Shaping a nanobody against RhaS

A leucine on one helix of the target is where two loops of this nanobody meet, one pressing on its side chain and the other also hydrogen-bonding to its backbone. The target is the HTH-type transcriptional activator RhaS from Marinomonas spartinae.

Target sequence: MGEGSVRVNQVPAVLTLPPVWQVSQVMSQTIMLVKRYIEENYRESINLDSLGGLVGLTRYSLAKQFRQQVGVSPYQYVCLVRIKNAQSLMKQGERPTDIASAVGFFDQSHLAKHFKRLCGVTPSQYREQFCKHV

Starting nanobody: QVQLVETGGGLVQAGGSLRLSCATSGFNVEFYIGGWYRQAPGKERELVASIAVLGTTNYADSVKGRFTISRDNAKNTISLEMNSLKPDDTAVYYCNIEDFMDPGDQNWGQGTQVTVSS

Predicted complex (target, then binder):
């Protein structure tokens, strides 16, 4: 009998939503697998045809579904993962020139461009401000 | 498609505080550069504060230590907390988002008036 007296205002609204309402916001198994693959393999060259092949989608269908469910394109997500890991390596004391290849960018210029776009500062500024070398 | 709506402007006395909020729709704010700009009468629009996709914030020198930009991904909002307001802060404040892959592809709100009386 005690279980039937649950106070409604103690349950977060998100937890009481029916599964049907959450289906459009829930990441499909297909896109979860691709996202995880990117997170585990970002250091290597990644192309959409290979990613599509992993899950039975064309490159175009994969890109569309990934953007709809994740919020960015697969290539944008690879960039984001690479730059997040570049930040971590900088905090460990790695030089920017060594970091580019370690996280899968072609060279330091390519890393610096995306780093500035995603972080709002250059790699050198980030090291000065956040990596305790100053 | 993409829409930005600013709220929280108004009249406040010098030394006071306001919180501006930018409600965004049609995208995940988590993946965009967020910004607040202001334009006083007869002056050019200037950057006040920005927040990068990966969280680094930047401020105009004139507002450092007084203003704080933040992003709430759950509410899909960008906010500007303004403390120790001065008459020189009087302006129309605009919310802005920018795609990090396409610099210059910016979306703007309609603006909200902030007036600081002495």

Every structure and binding effect here is computed, and none is measured. Numbering runs sequentially along each chain, with no antibody scheme. Each mutant is built on and compared with the template, the best design so far.

At the start, the binder's CDR1 lies against target V70, G71, V72 and L80. CDR2 and CDR3 share the leucine, L118, with CDR2 extending to I83, K84 and C119, and CDR3 to Q76 and R117.

1. Q: Binder F31, in CDR1, rests on target V70, G71, V72 and L80. In the model, does F to W at position 31 tighten or loosen the complex? A: It loosens it, and the template stays. No reliable pose emerges, perhaps because the double ring is too bulky for this patch.

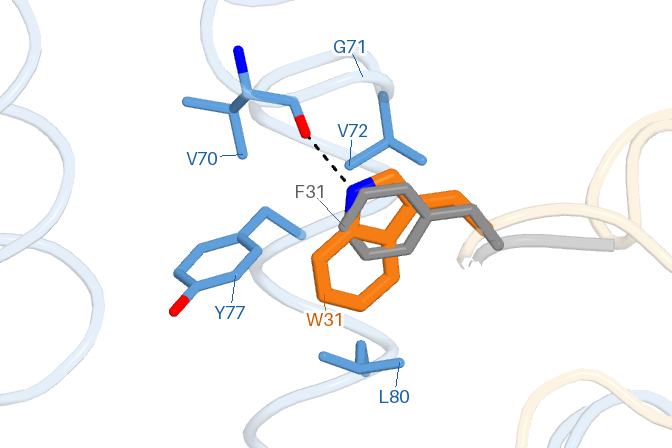
F to W at position 31 beside target V70, V72 and L80, with the old side chain gray, the new one orange and target residues blue. The close-ups each come from a single predicted structure, whose polar contacts are dashed; the text counts only contacts that most of the models share.

2. Q: With binder F31 still on that patch, is F to R at position 31 predicted to do anything to binding? A: Yes, it weakens it, so F31 stays. The placement is again uncertain. A charged group is probably a poor partner for valine and leucine.

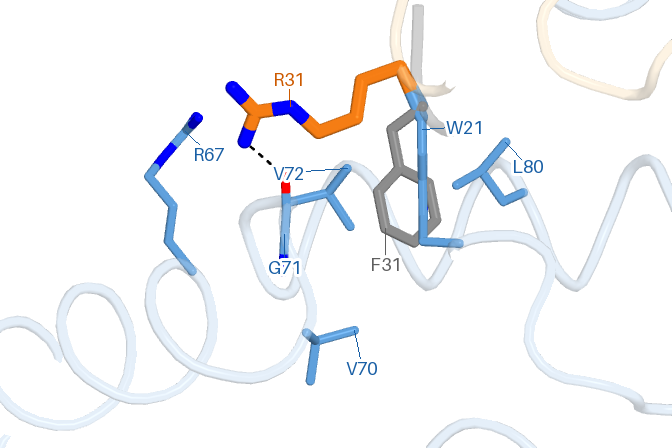
F to R at position 31, with target V70, G71, V72 and L80.

3. Q: Binder Y32 has no lasting contact, while L54, in CDR2, touches target I83, K84, L118 and C119. How does the model categorise Y to Q at position 32 together with L to F at position 54? A: Strongly affinity-enhancing, and this becomes the template. Q32 grazes target G71, while F54 adds L80 and keeps the backbone hydrogen bond to L118. The pose shifts: binder E98 gains a salt bridge and D99 a backbone hydrogen bond to target R117, F100 reaches L80, and T56 leaves F130. The ring may fill the nonpolar surface better, but neither replacement can be credited alone.

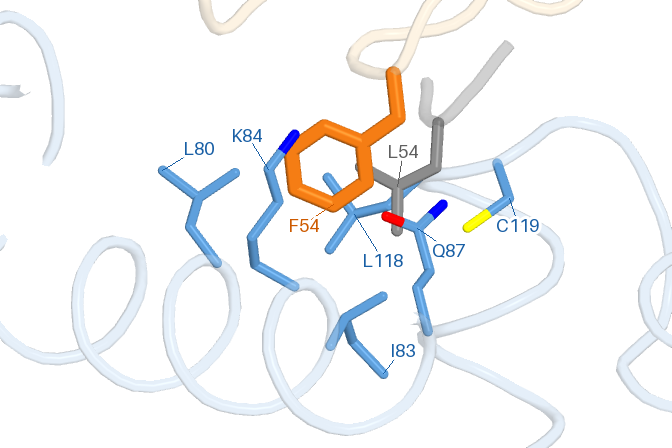
L to F at position 54, with target L80, I83, K84, L118 and C119.

4. Q: Binder F100, in CDR3, sits against target Q76, C79, L80 and L118, with a backbone hydrogen bond to R117. Would F to W at position 100 be expected to mature affinity? A: Yes, it does in the model, and it is carried forward. The pose moves again, and W100 gives up L80 but packs against H114 and R117, keeping the hydrogen bond. The broader ring seems to span the gap between the two helices better.

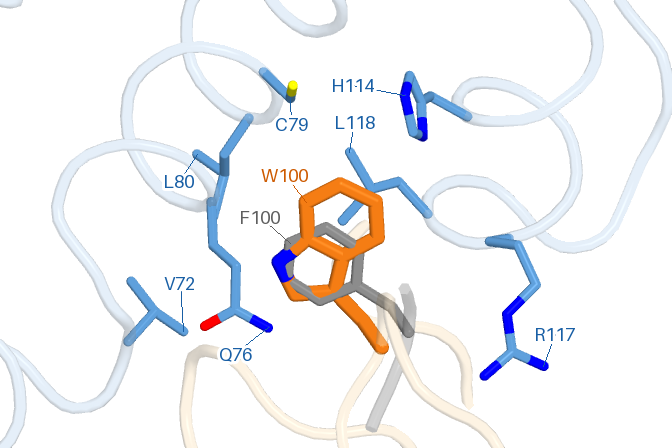
F to W at position 100, with target Q76, C79, H114, R117 and L118.

5. Q: Binder M101 lies along target Y75, Q76 and C79. Does M to H at position 101 tighten or loosen the modelled complex? A: It loosens it, so M101 stays. H101 touches only Q76, and binder D99 loses its hydrogen bond to that residue. Flexible methionine probably follows the helix surface better than a short, polar ring.

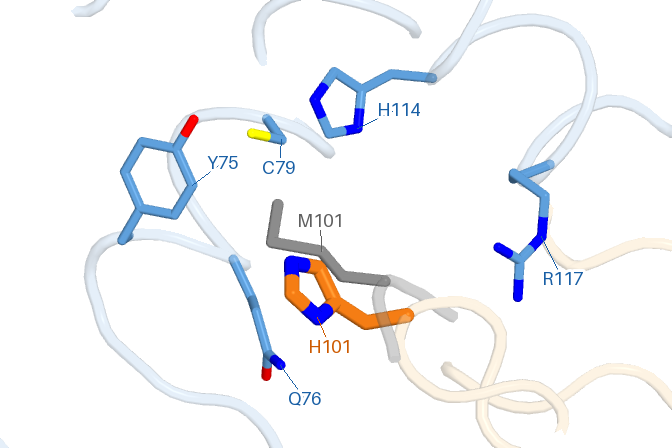
M to H at position 101, with target Y75, Q76 and C79.

6. Q: Binder F27, in CDR1, makes no consistent contact. Does F to V at position 27 do anything to predicted binding? A: Not really, and the template is unchanged. V27 brushes target W21, binder N28 settles against it too, and F31 trades target V70 for G71. These rearrangements appear to matter little.

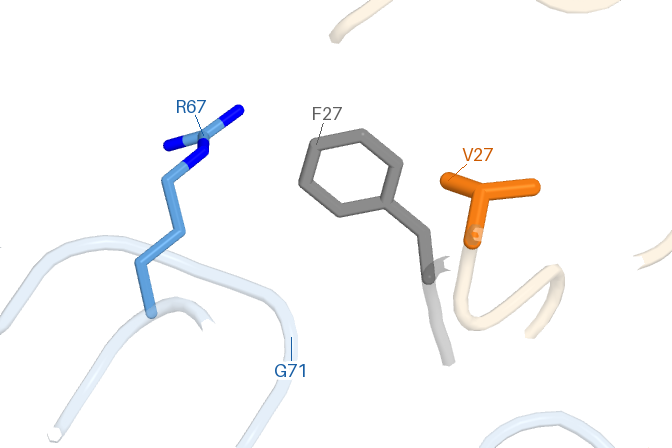
F to V at position 27, with target R67 and G71.

7. Q: Binder F31 now covers target V70, V72, Y77 and L80, and I33 just reaches R117. What is the predicted category for F to E at position 31 plus I to L at position 33? A: Strongly affinity-reducing, and neither is kept. The model cannot place this mutant with confidence. A charge on the nonpolar patch is a plausible cause, though L33 may contribute.

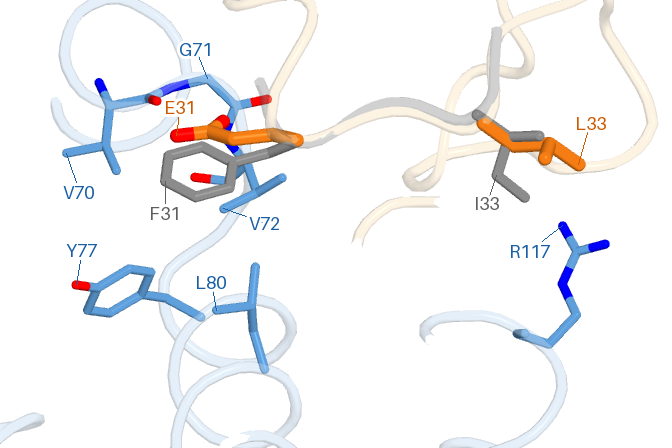
F to E at position 31 and I to L at position 33, laid onto the template's pose, with target V70, V72, L80 and R117.

8. Q: Binder F27 still has no regular partner on the target. Would F to Y at position 27 count as affinity-maturing in the model? A: No, affinity stays flat, and F27 remains. Y27 only skims target R67 and G71, which suggests this position is too peripheral to contribute much.

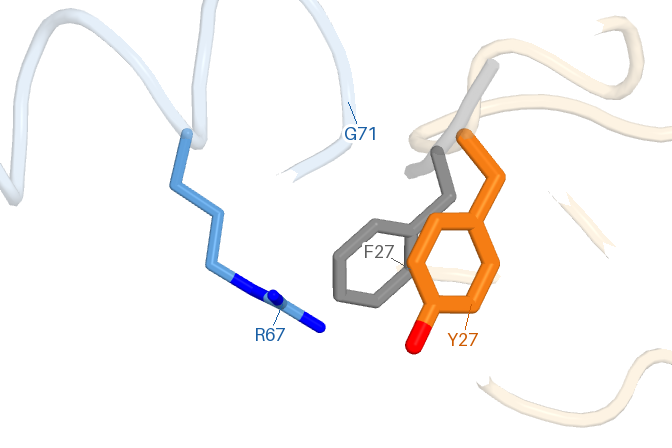
F to Y at position 27, with target R67 and G71.

9. Q: On the present template, where binder F31 meets target V70, V72, Y77 and L80, does F to R at position 31 tighten or loosen the computed complex? A: It loosens it greatly and is dropped. R31 hydrogen-bonds to the backbone of V70 and touches V72, but loses Y77 and L80. The polar bond apparently cannot repay the lost hydrophobic packing.

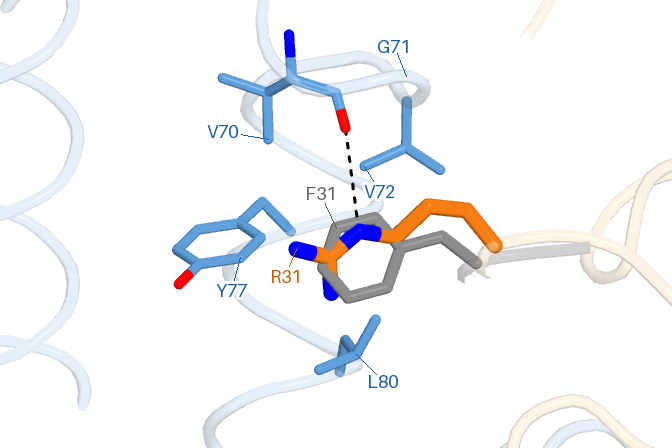
F to R at position 31, with target V70, V72, Y77 and L80.

10. Q: Binder V53, in CDR2, leans on target L118, and their backbones share a hydrogen bond. Is V to A at position 53 expected to affect binding? A: Yes, it is predicted to weaken it, so V53 stays. A53 keeps the hydrogen bond but loses the packing, which suggests that valine's branched side chain does useful work.

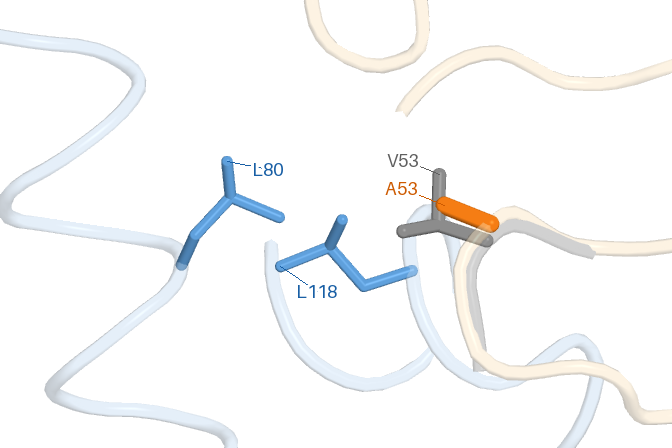
V to A at position 53, with target L80 and L118.

11. Q: Binder A52 touches target C119. How does the model categorise A to Y at position 52? A: Affinity-enhancing, and it joins the template. Y52 keeps C119 and extends over G120. Glycine leaves its backbone exposed, which likely gives the ring a flat place to lie.

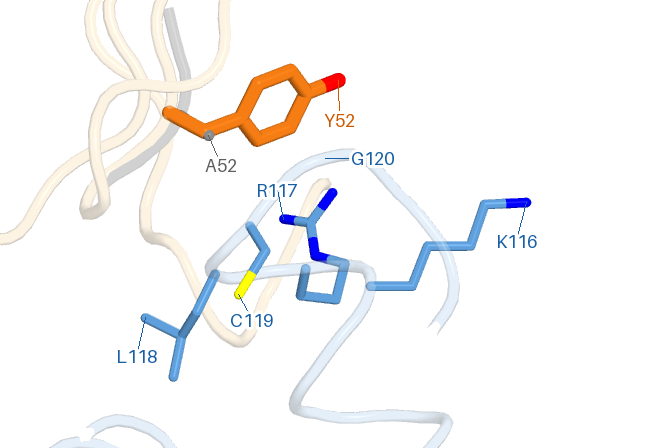
A to Y at position 52, with target L118, C119 and G120.

12. Q: Binder N58, in CDR2, has no stable contact. Would N to H at position 58 be a predicted affinity-maturing change? A: No, affinity holds level, and the template keeps N58. H58 does rest on target G120 and hydrogen-bond to its backbone, so the contacts alone do not explain the result.

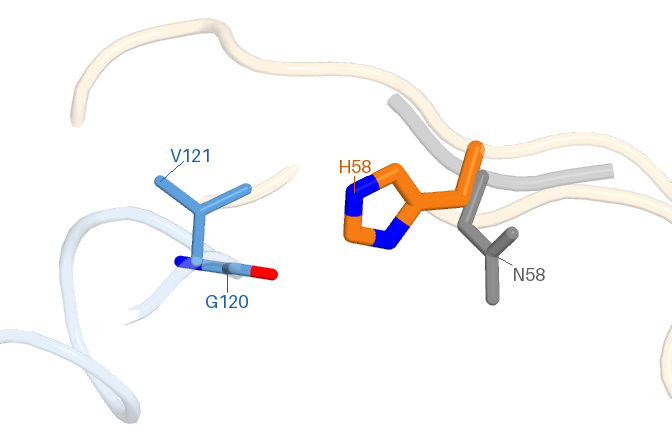
N to H at position 58, with target G120 and V121.

13. Q: Binder Q32 now hydrogen-bonds to the backbone of target G71. In the model, does Q to V at position 32 tighten or loosen the complex? A: It loosens it, so Q32 stays. V32 makes no lasting contact, binder N28 loses its bond to the target V70 backbone, and some packing is exchanged elsewhere. Glutamine's amide probably helps anchor CDR1 to this target loop.

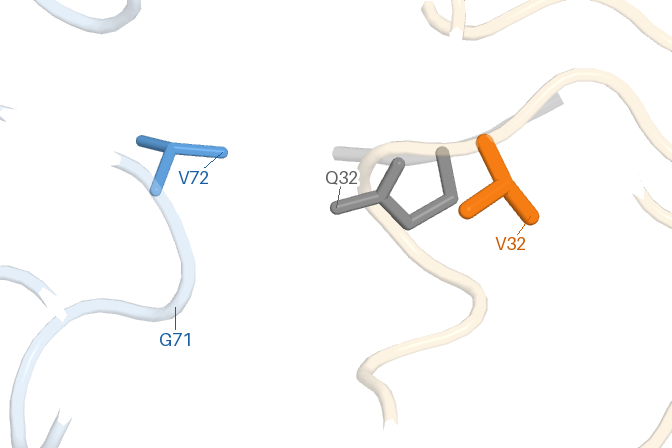
Q to V at position 32, with target G71 and V72.

14. Q: Binder W100 contacts target Q76, C79, H114, R117 and L118. Does W to T at position 100 do anything to modelled binding? A: Yes, it weakens it sharply, and W100 is retained. T100 reaches only L118. The hydrogen bonds from binder Q32 and F54 also go, as does the E98 salt bridge, suggesting that the large ring steadies the whole interface.

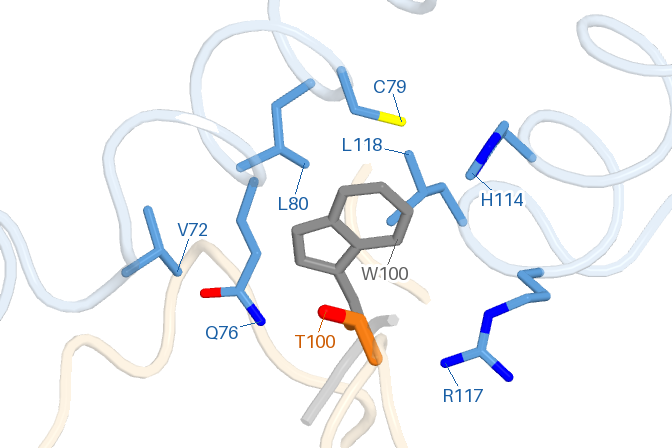
W to T at position 100, with target Q76, C79, H114, R117 and L118.

15. Q: Binder F31 sits on target V70, V72 and L80, while N58 and CDR3's G104 have no consistent contacts. What is the predicted category for F to V at position 31, N to H at position 58 and G to S at position 104 together? A: Affinity-enhancing, and all three enter the template. V31 touches target G71, V72 and L80, H58 bonds to the G120 backbone, and S104 stays clear. Binder Y52 gains target L118, while F54 loses its backbone bond there. Valine plausibly suits the nonpolar patch and H58 was neutral alone, but the gain cannot be assigned to one replacement.

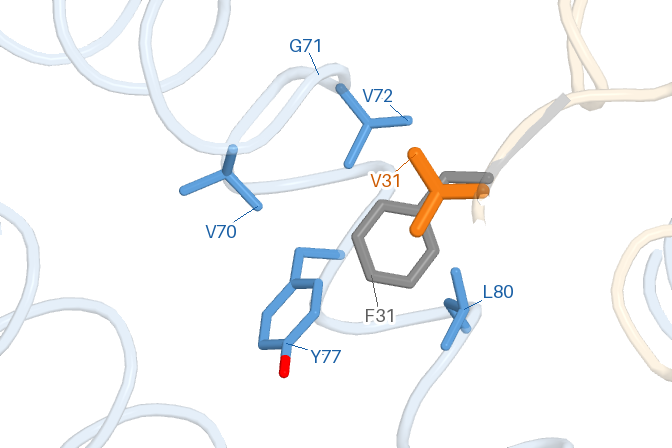
F to V at position 31, with target G71, V72 and L80.

16. Q: Binder Y52 covers target L118 to G120, F54 spans L80, I83, K84, Q87, L118 and C119, and W100 reaches from Q76 to L118. Would Y to A at position 52, F to L at position 54 and W to F at position 100 together mature affinity in the model? A: No, they erode it severely, and the template stands. With these starting residues restored, no trustworthy pose is found. Shrinking all three probably removes too much packing around L118, though their shares are unknown.

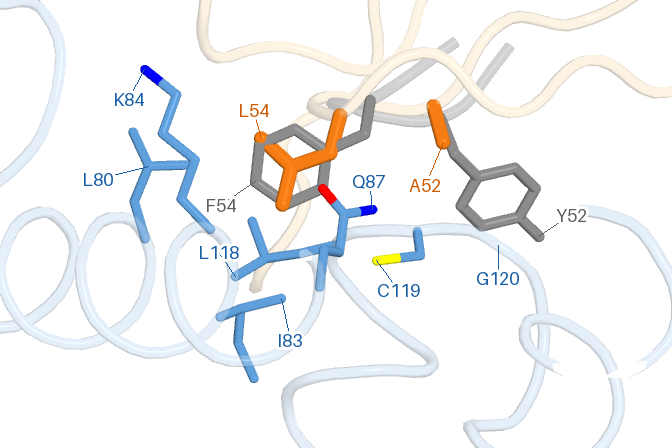
F to L at position 54 and Y to A at position 52, with target I83, K84, L118, C119 and G120.

17. Q: Binder W100 still lies among target Q76, C79, H114, R117 and L118. Does W to L at position 100 tighten or loosen the predicted complex? A: It loosens it greatly, so W100 stays. L100 touches only L80 and L118, while binder V53 loses its packing on L118 and M101 loses C79. Hydrophobicity alone seems insufficient without the ring's size and flat shape.

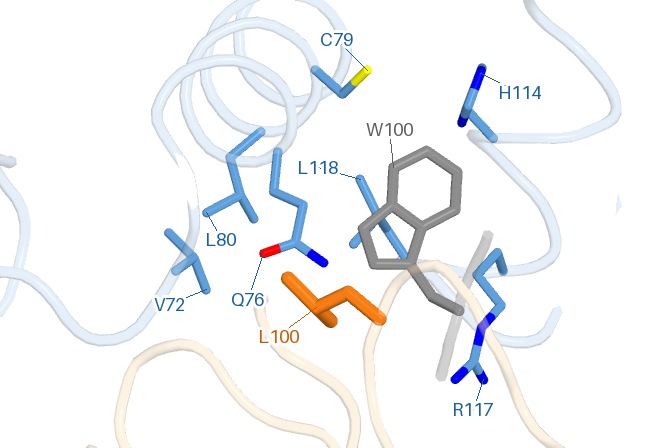
W to L at position 100, with target Q76, C79, H114, R117 and L118.

The best design overall is mutant 15, which has a confidently modelled interface and is predicted to bind far better than the start. It carries V31, Q32, Y52, F54, H58, W100 and S104.

Final nanobody: QVQLVETGGGLVQAGGSLRLSCATSGFNVEVQIGGWYRQAPGKERELVASIYVFGTTHYADSVKGRFTISRDNAKNTISLEMNSLKPDDTAVYYCNIEDWMDPSDQNWGQGTQVTVSS

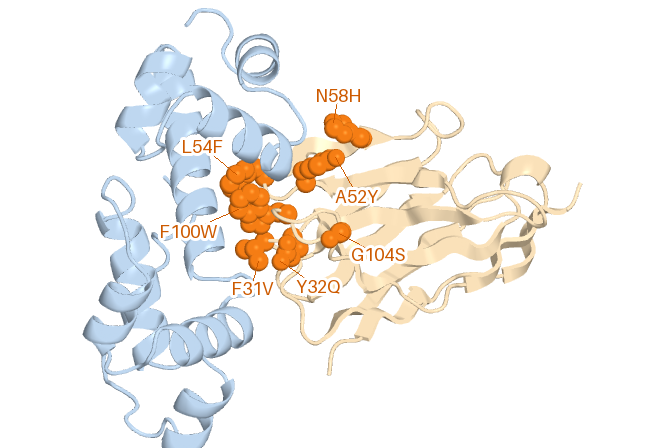
The whole final complex, with the target pale blue, the binder pale orange and side chains that differ from the start as orange spheres.

So what does RhaS want from a binder? The predictions favor broad rings around target L118. Binder position 100 does best with tryptophan, and position 52 prefers tyrosine to alanine. Phenylalanine at 54 covers target L80, I83 and K84, though its effect is never isolated. Valine at 53 and methionine at 101 complete the packing.

In CDR1, the model favors a nonpolar residue no larger than phenylalanine at 31, and glutamine at 32 to reach the target G71 backbone. Binder E98 and D99 form salt bridges with target R117 and R67, although neither is tested by replacement. Positions 27 and 58 make little predicted difference alone.

The predictions argue against charge or tryptophan at binder position 31, valine at 32, alanine at 53 and histidine at 101, and strongly against a smaller, non-aromatic side chain at 100.